# Reshaping a minibinder against BamE

The target is the beta-barrel assembly machine subunit BamE from Brachymonas.

Target sequence: MQAFSRRFRGWQWAAALATVCGALLLQGCDNERVATTEEDLTTEAQVYAKWGQPENIWEGQNGERILEYNRQPQGTTNYQITIGPDGKVVALRQVLNRDNFDRVKPGMMMEEVRRMLGKPARIVPYALKKETVYTWRYREGHNRSSVFEVTFDPDLTVIRTEHREDPEDMTNPDNKP

Starting binder sequence: MMEKIKNEDLVPEELRPIVKEIWELKAGSFTDVVLIFPDTPENRKKVEEWEKKFKKMPLEEKKKFLGFDSSIIIED

Co-folded model of the target and the binder:
Amino acid sequence: MQAFSRRFRGWQWAAALATVCGALLLQGCDNERVATTEEDLTTEAQVYAKWGQPENIWEGQNGERILEYNRQPQGTTNYQITIGPDGKVVALRQVLNRDNFDRVKPGMMMEEVRRMLGKPARIVPYALKKETVYTWRYREGHNRSSVFEVTFDPDLTVIRTEHREDPEDMTNPDNKP
Amino acid sequence: MMEKIKNEDLVPEELRPIVKEIWELKAGSFTDVVLIFPDTPENRKKVEEWEKKFKKMPLEEKKKFLGFDSSIIIED
Repeated sequence: MQAFSRRFRGWQWAAALATVCGALLLQGCDNERVATTEEDLTTEAQVYAKWGQPENIWEGQNGERILEYNRQPQGTTNYQITIGPDGKVVALRQVLNRDNFDRVKPGMMMEEVRRMLGKPARIVPYALKKETVYTWRYREGHNRSSVFEVTFDPDLTVIRTEHREDPEDMTNPDNKP
Repeated sequence: MMEKIKNEDLVPEELRPIVKEIWELKAGSFTDVVLIFPDTPENRKKVEEWEKKFKKMPLEEKKKFLGFDSSIIIED
């Protein structure tokens, strides 16, 4: 699945979404979802109605549930919505950002990184090196997209991280808008 | 722990014919499953079609693939 970010070629614009929401299908429709999801008011049922079925659900502390809405590998965001024990939204986060990337340190377990960043765009095991690389695509402002790579040892403990240019930028290798 | 496994049950039936290796990446309560297959345009298309199908599945059908957080890869 997500390992094939090289499949991002101009196919999706051919769908010809007829409104200003064309480029918003992924991010702009999410912008409206974010703007209308209110902490302490929006219920879990309303989250399902607005965001659809989550891709993953896991339990946090104190009866909290985390609903994942990942846009990897095609997009540059991953969202996590925390539902409190009262069934209302406690927090909504776009987790692919510099603050979260900076918190990934050598010695962290893969589970911690997955909970922080959500589903990666790509996972590559290197059997000879005995390493595994997880990659997330992200974007800062209107710049070209980047990738954040986390390299794990065989026990799935972080040994290093790296930022680099996204070789699979949706706007084409030559970056035509 | 990263481990190469033999269990085909983790592989969607549509993809089983093309898969060379299956890796299980397990840490705490998280498991990712990585499928290795020959990197041809035909195989990429099969995987892409499966991913689109999975994205559109109702939650009840998606539950059949719980623990299958795969990302994949690549080539030979």

All structures and outcomes here are computed rather than measured, so read every effect on binding as a prediction.

## The binder's central strands and their surroundings

Against the target, F30I makes for a better predicted binder. In the binder's third strand, F30 lies against target M110, E111, R114 and R115. Isoleucine keeps the first three and trades R115 for W58, while binder M2 picks up target E131. A compact, branched hydrophobe may fit beside this target helix better than a flat ring. This mutant becomes the parent sequence, the best design so far and the base for further mutations.

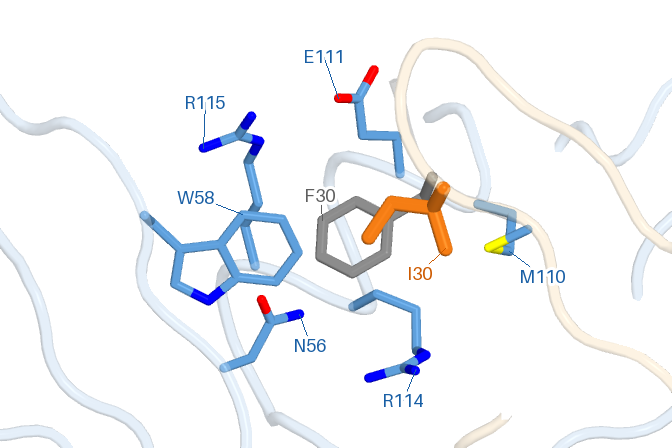
F30I near target W58, M110, E111 and R114, with the old side chain gray, the new one orange and target residues blue. These views use one predicted model apiece and draw its polar contacts as dashes; the text goes by what most predictions agree on, which may be fewer bonds.

L25E + D69E presumably makes the binder far inferior to the parent sequence, which is kept. Binder L25 rests on target T132 and L156, whereas binder D69 only grazes target R114 and K119. The mutant cannot be placed reliably on the target. A charge beside nonpolar L156 is a plausible cause, though the two mutations are not separated.

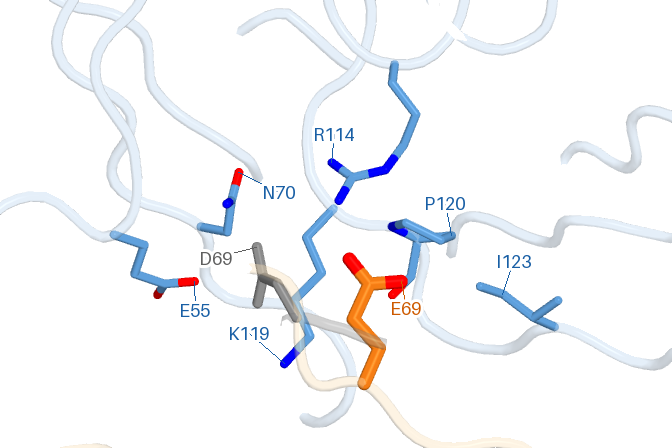
D69E laid onto the parent's pose, near target R114, K119 and I123.

The S29T + L59Y mutant is thought to bind about as well as the parent sequence, and is not adopted. Threonine retains a hydroxyl, and both the side-chain and backbone hydrogen bonds to target E111 survive. Binder L59 hardly reaches target Q53; Y59 makes a backbone hydrogen bond to it and packs against target N56 and I57. Added contacts need not improve a design.

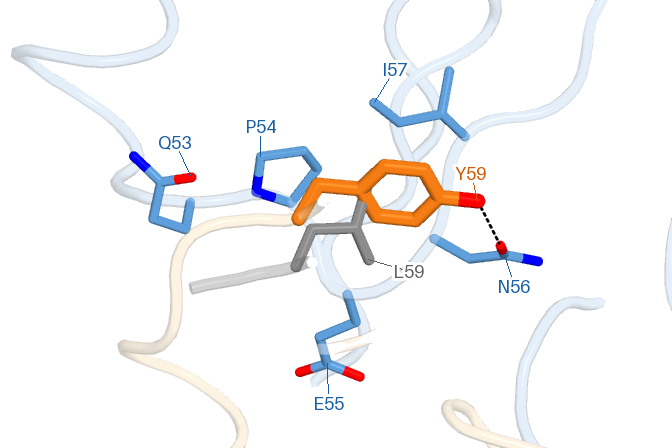
L59Y near target Q53, N56 and I57.

For M2Y + G28R, the predicted outcome is a large loss of affinity, and both mutations are dropped. Binder M2 touches target E131 and P154, pairing with the latter through a backbone hydrogen bond, and binder G28 sits in a loop just within reach of target E111. No dependable binding arrangement emerges. Tyrosine could disturb the pairing, or arginine could crowd the loop.

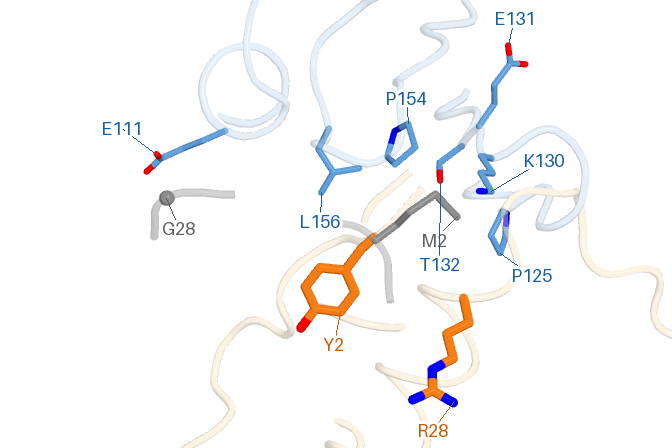
M2Y + G28R laid onto the parent's pose, with target E111, E131 and P154.

L25Y + D32V makes for a worse modelled binder and is set aside. Y25 keeps leucine's contacts with target T132 and L156 and adds a hydrogen bond to T132. Binder D32, however, forms a salt bridge with target R114, hydrogen-bonds to Y134 and packs against I123 and Y134, whereas valine only brushes the surface. The binder shifts, and its I30 leaves target M110. Losing the carboxylate is the likelier cause, although neither mutation is tested alone.

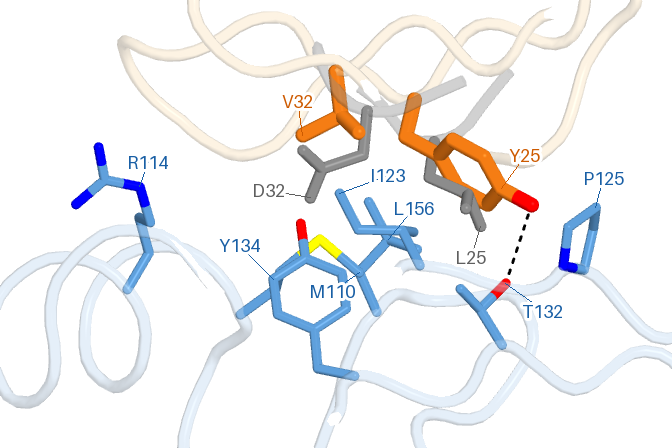
L25Y + D32V with target R114, T132, Y134 and L156.

I30E + S71F is expected to be inferior in binding, so the parent sequence stays. E30 still meets target M110 and E111 but loses W58 and R114. Binder position 71 goes from no stable contact to a faint one with target I123. Glutamate may give up useful hydrophobic packing while bringing negative charge close to E111, though F71 could also contribute.

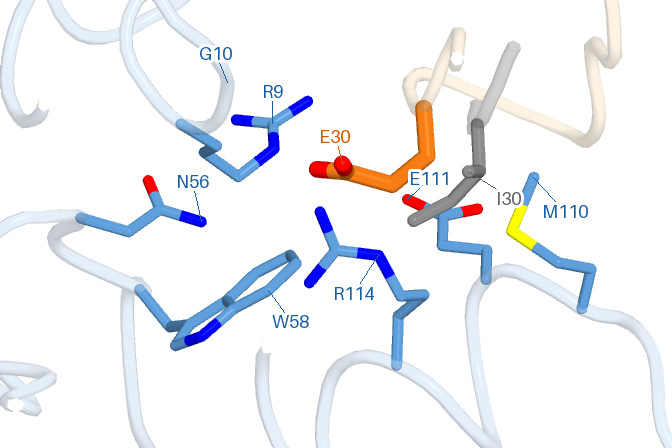
I30E near target W58, M110, E111 and R114.

## The periphery of the interface

The I18L mutant is thought to be about as able to bind as the parent sequence, and is not kept. Neither side chain at this site in the binder's first helix holds a target contact, which fits a neutral exchange of similar hydrophobes.

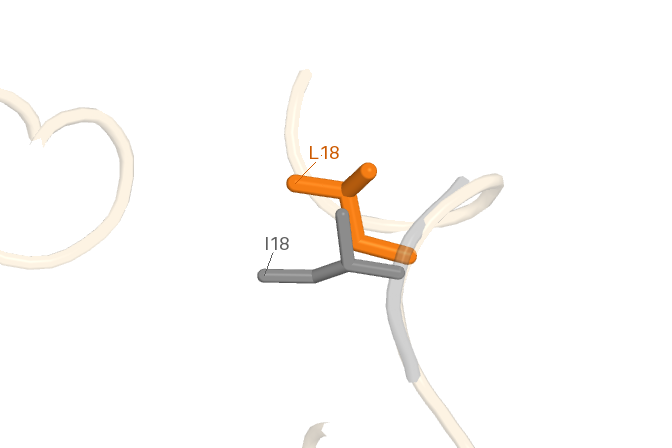
I18L, with no target residue close enough to draw.

For K55E + I73K, the prediction is essentially no change in affinity, and the parent sequence stands. Neither binder position has a stable target contact before or after. The binder does shift: its M2 reaches target K130, and its D39 and V47 reach target R6 and W11, respectively. These additions bring no evident net benefit.

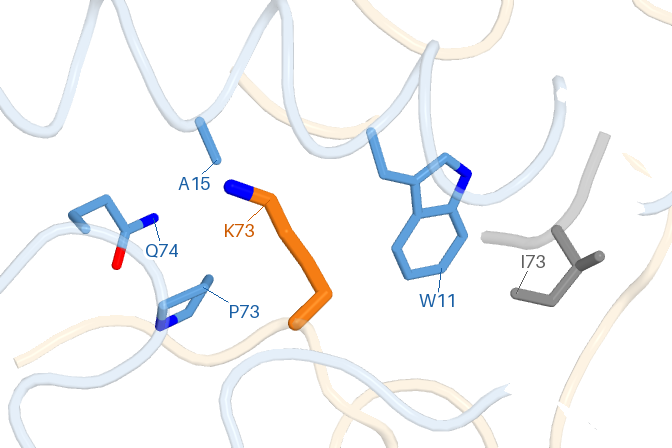
I73K with the old binder laid onto the new pose, near target W11, P73 and Q74.

## Around the loop facing target E111

Against the target, A27S + G28N makes for a better predicted binder. Binder A27, at the end of the second strand, sits against target M110 and L156. Serine keeps both, adds E111 and hydrogen-bonds to the E111 backbone, while N28, like glycine, only skims that residue. The binder shifts, bringing its M2 against target K130 and its L59 against target Q53. A small hydroxyl side chain seems to suit this spot, but the credit belongs to the pair, and both enter the parent sequence.

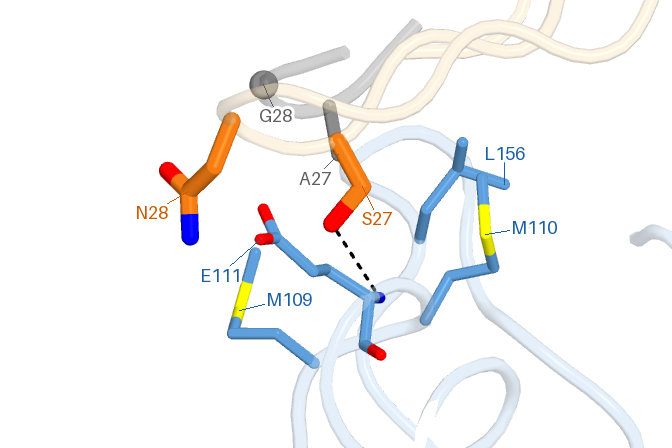
A27S + G28N with target M110, E111 and L156.

W23Y + S71N presumably makes the binder far inferior to this new parent sequence, and is discarded. Binder W23 covers target P125 and A127, while binder S71 only grazes target K119. The mutant has no reliable placement. Tyrosine may be too small to replace the broad indole on this nonpolar patch, but a role for N71 cannot be excluded.

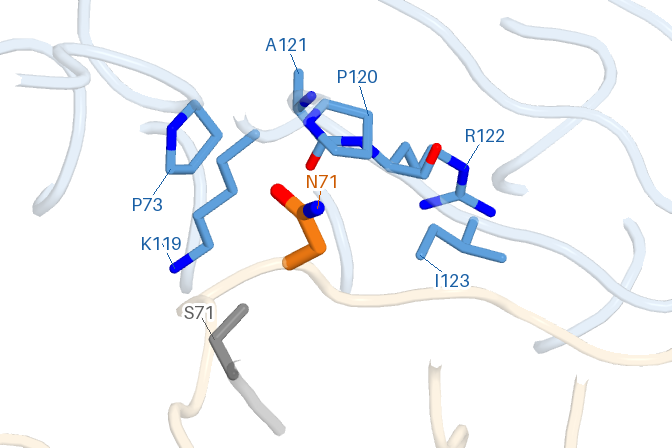
S71N laid onto the parent's pose, near target K119, R122 and I123.

The M1V + S27H mutant is thought to be far less able to bind, and is also dropped. Binder M1 makes only glancing contact with target P154, D155 and L156, whereas binder S27 nestles among target M110, E111 and L156. With no trustworthy complex to inspect, we can only suspect that the histidine ring is too bulky there.

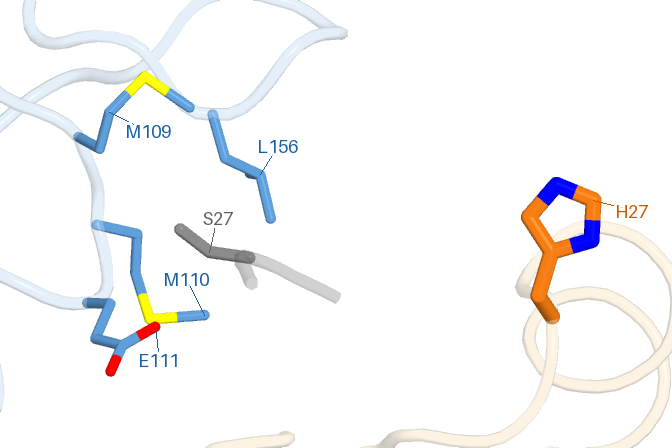
S27H laid onto the parent's pose, with target M110, E111 and L156.

For S29K, the predicted outcome is a loss of affinity, so serine stays. Lysine keeps the backbone hydrogen bond to target E111, but its side chain merely packs there, with no salt bridge to replace serine's hydrogen bond. The binder shifts. Its S27 loses target M110 and hydrogen-bonds to the side chain of E111 instead of the backbone, and its I30 loses E111. New contacts from binder N28 to target E111 and binder I36 to target P125 apparently do not compensate. Since threonine is tolerated at position 29, a short hydroxyl side chain seems to matter more than an opposite charge.

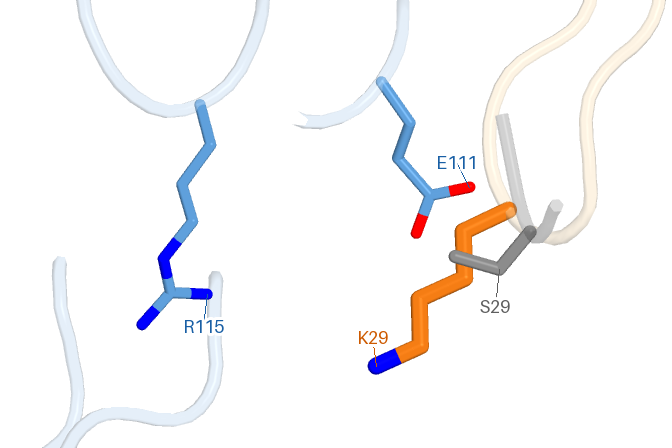
S29K near target E111 and R115.

## The fourth strand and the end of the second

I74F makes for a better modelled binder and joins the parent sequence. Neither isoleucine nor phenylalanine at this site in the binder's fourth strand holds a stable target contact. The binder shifts on the target, but the contacts do not explain the gain.

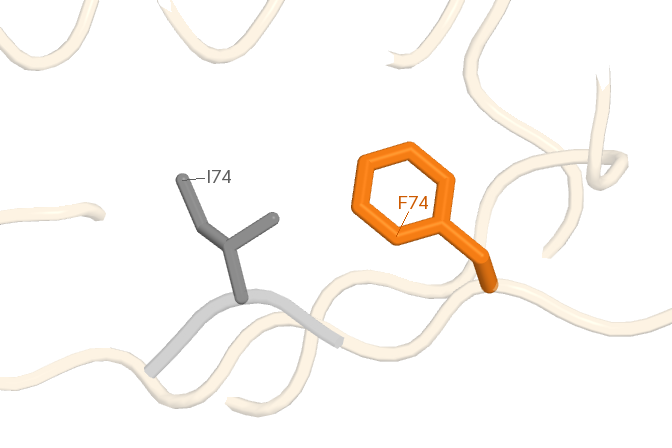
I74F with the old binder laid onto the new pose and no target residue close enough to draw.

D69N + I73W is expected to be inferior in binding and is not carried forward. Binder I73 now rests on target V124, and tryptophan extends this to R122. N69 lightly touches target R114, K119 and I123, where aspartate has no stable contact. Elsewhere, binder M2 loses target K130 and binder S27 loses target L156, so the local gains may cost fit across the interface.

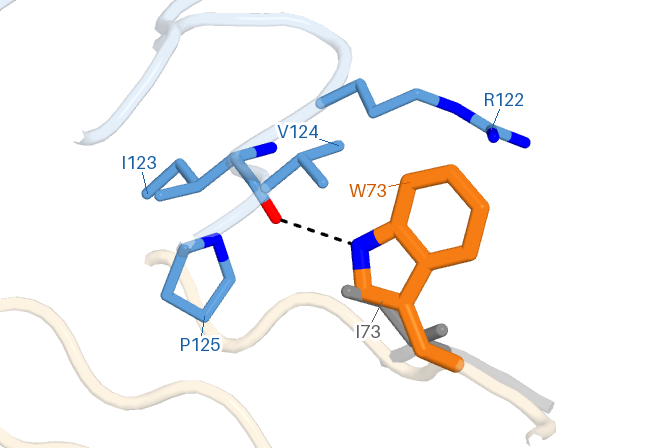
I73W near target R122 and V124.

The S27P mutant is thought to be far less able to bind, and serine is retained. Proline still meets target M110 and L156 but loses the packing against E111 and the hydrogen bond to its backbone. Binder N28 loses its packing there too. Alanine also lacks that hydrogen bond, so the size of the drop may additionally reflect proline's rigid ring straining the end of the strand.

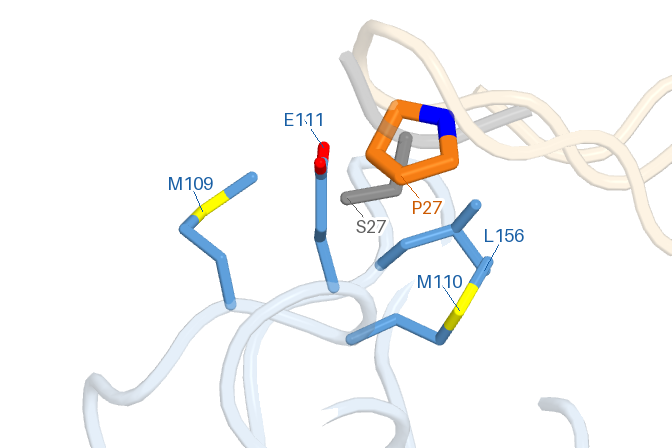
S27P with target M110, E111 and L156.

For M1Y + S71V, the prediction is a loss of affinity, and neither mutation is kept. Binder position 1 stays at the fringe of target P154, D155 and L156. In the current parent sequence, S71 packs against target I123 and hydrogen-bonds to its backbone. Valine touches target R122 and I123 but has no hydroxyl for that bond, a likely explanation that the double mutant cannot prove.

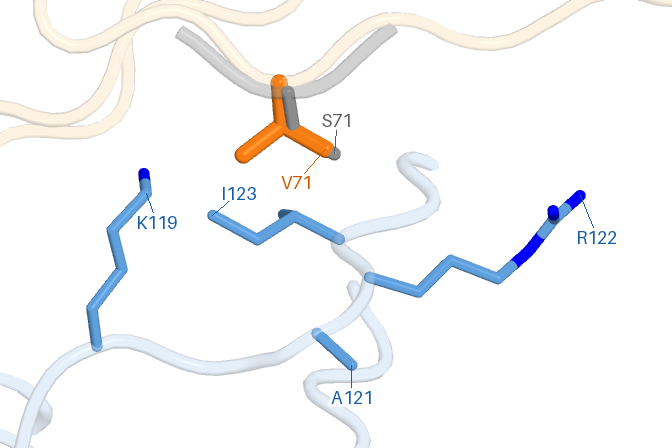
S71V with the old binder laid onto the new pose, near target R122 and I123.

Against the target, K62R + E75R makes for a better predicted binder, and both enter the parent sequence. Position 62, in a binder helix, has no stable target contact either way. Binder E75 has none either, but R75 hydrogen-bonds to the backbone of target P125, and binder I73 moves from target V124 to R122. Arginine is long and, unlike glutamate, can donate a hydrogen bond to a carbonyl, which may account for the gain.

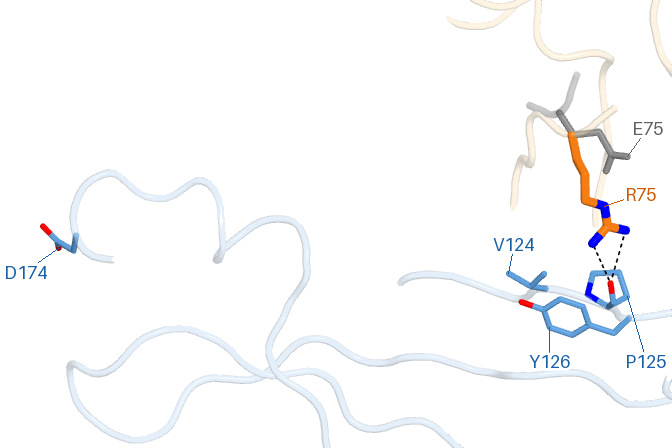
E75R near target V124, P125 and Y126.

R75P presumably makes the binder inferior to the parent sequence, so arginine stays. Proline loses the hydrogen bond to target P125 and makes no stable contact of its own. Binder S27 also loses its packing and hydrogen bond with target E111. Because R62 remains, this supports a role for R75, although proline may also distort the strand.

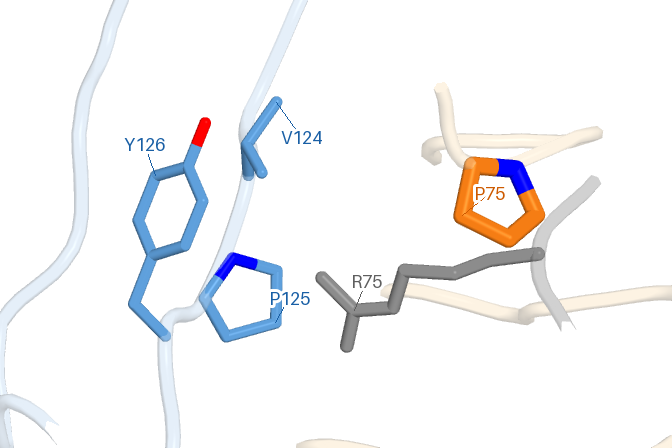
R75P near target V124, P125 and Y126.

## The interface as a whole

The best design carries A27S + G28N + F30I + K62R + I74F + E75R. It is predicted to be a far better binder than the starting sequence, and its interface is modelled with confidence.

Final binder sequence: MMEKIKNEDLVPEELRPIVKEIWELKSNSITDVVLIFPDTPENRKKVEEWEKKFKKMPLEERKKFLGFDSSIIFRD

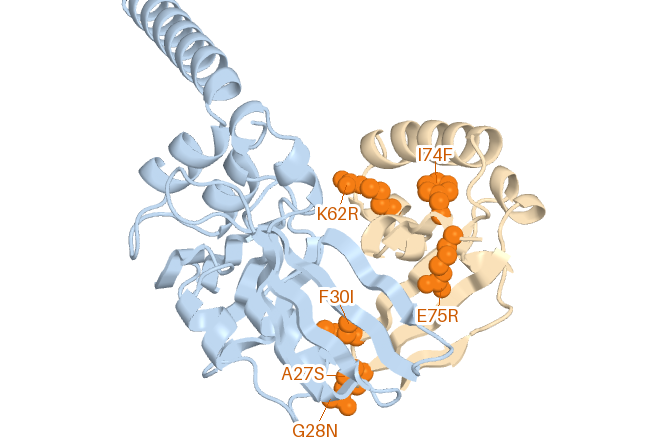
The final complex, with the target pale blue, the binder pale orange and the side chains that differ from the start as orange spheres.

The predictions favor hydrophobic side chains along the binder's strands: tryptophan at 23 over target P125 and A127, leucine at 25 against target T132, Y134 and L156, and isoleucine at 30 beside target W58 and M110. Binder V34, never varied, covers target I123 and P125, while binder M2 packs against target K130, E131 and P154 and pairs with the P154 backbone.

Around this packing, they favor well-placed polar groups. Small, polar binder residues at 27, 28 and 29 all hydrogen-bond to target E111 in the final model, and aspartate at 32 engages target R114 and Y134. Serine at 71 and arginine at 75 reach the target backbone at I123 and P125. Phenylalanine at binder position 74 is favored too, without a direct contact to explain it.

Single mutants argue against proline at binder positions 27 and 75 and lysine at 29. Double mutants argue more tentatively against bulk at 2, 27, 28 or 73, a smaller ring at 23, negative charge at 25 or 30, and removing the carboxylate at 32 or the hydroxyl at 71. Overall, the predictions favor preserving the hydrophobic contacts and the hydrogen bonds around them over simply touching more of BamE.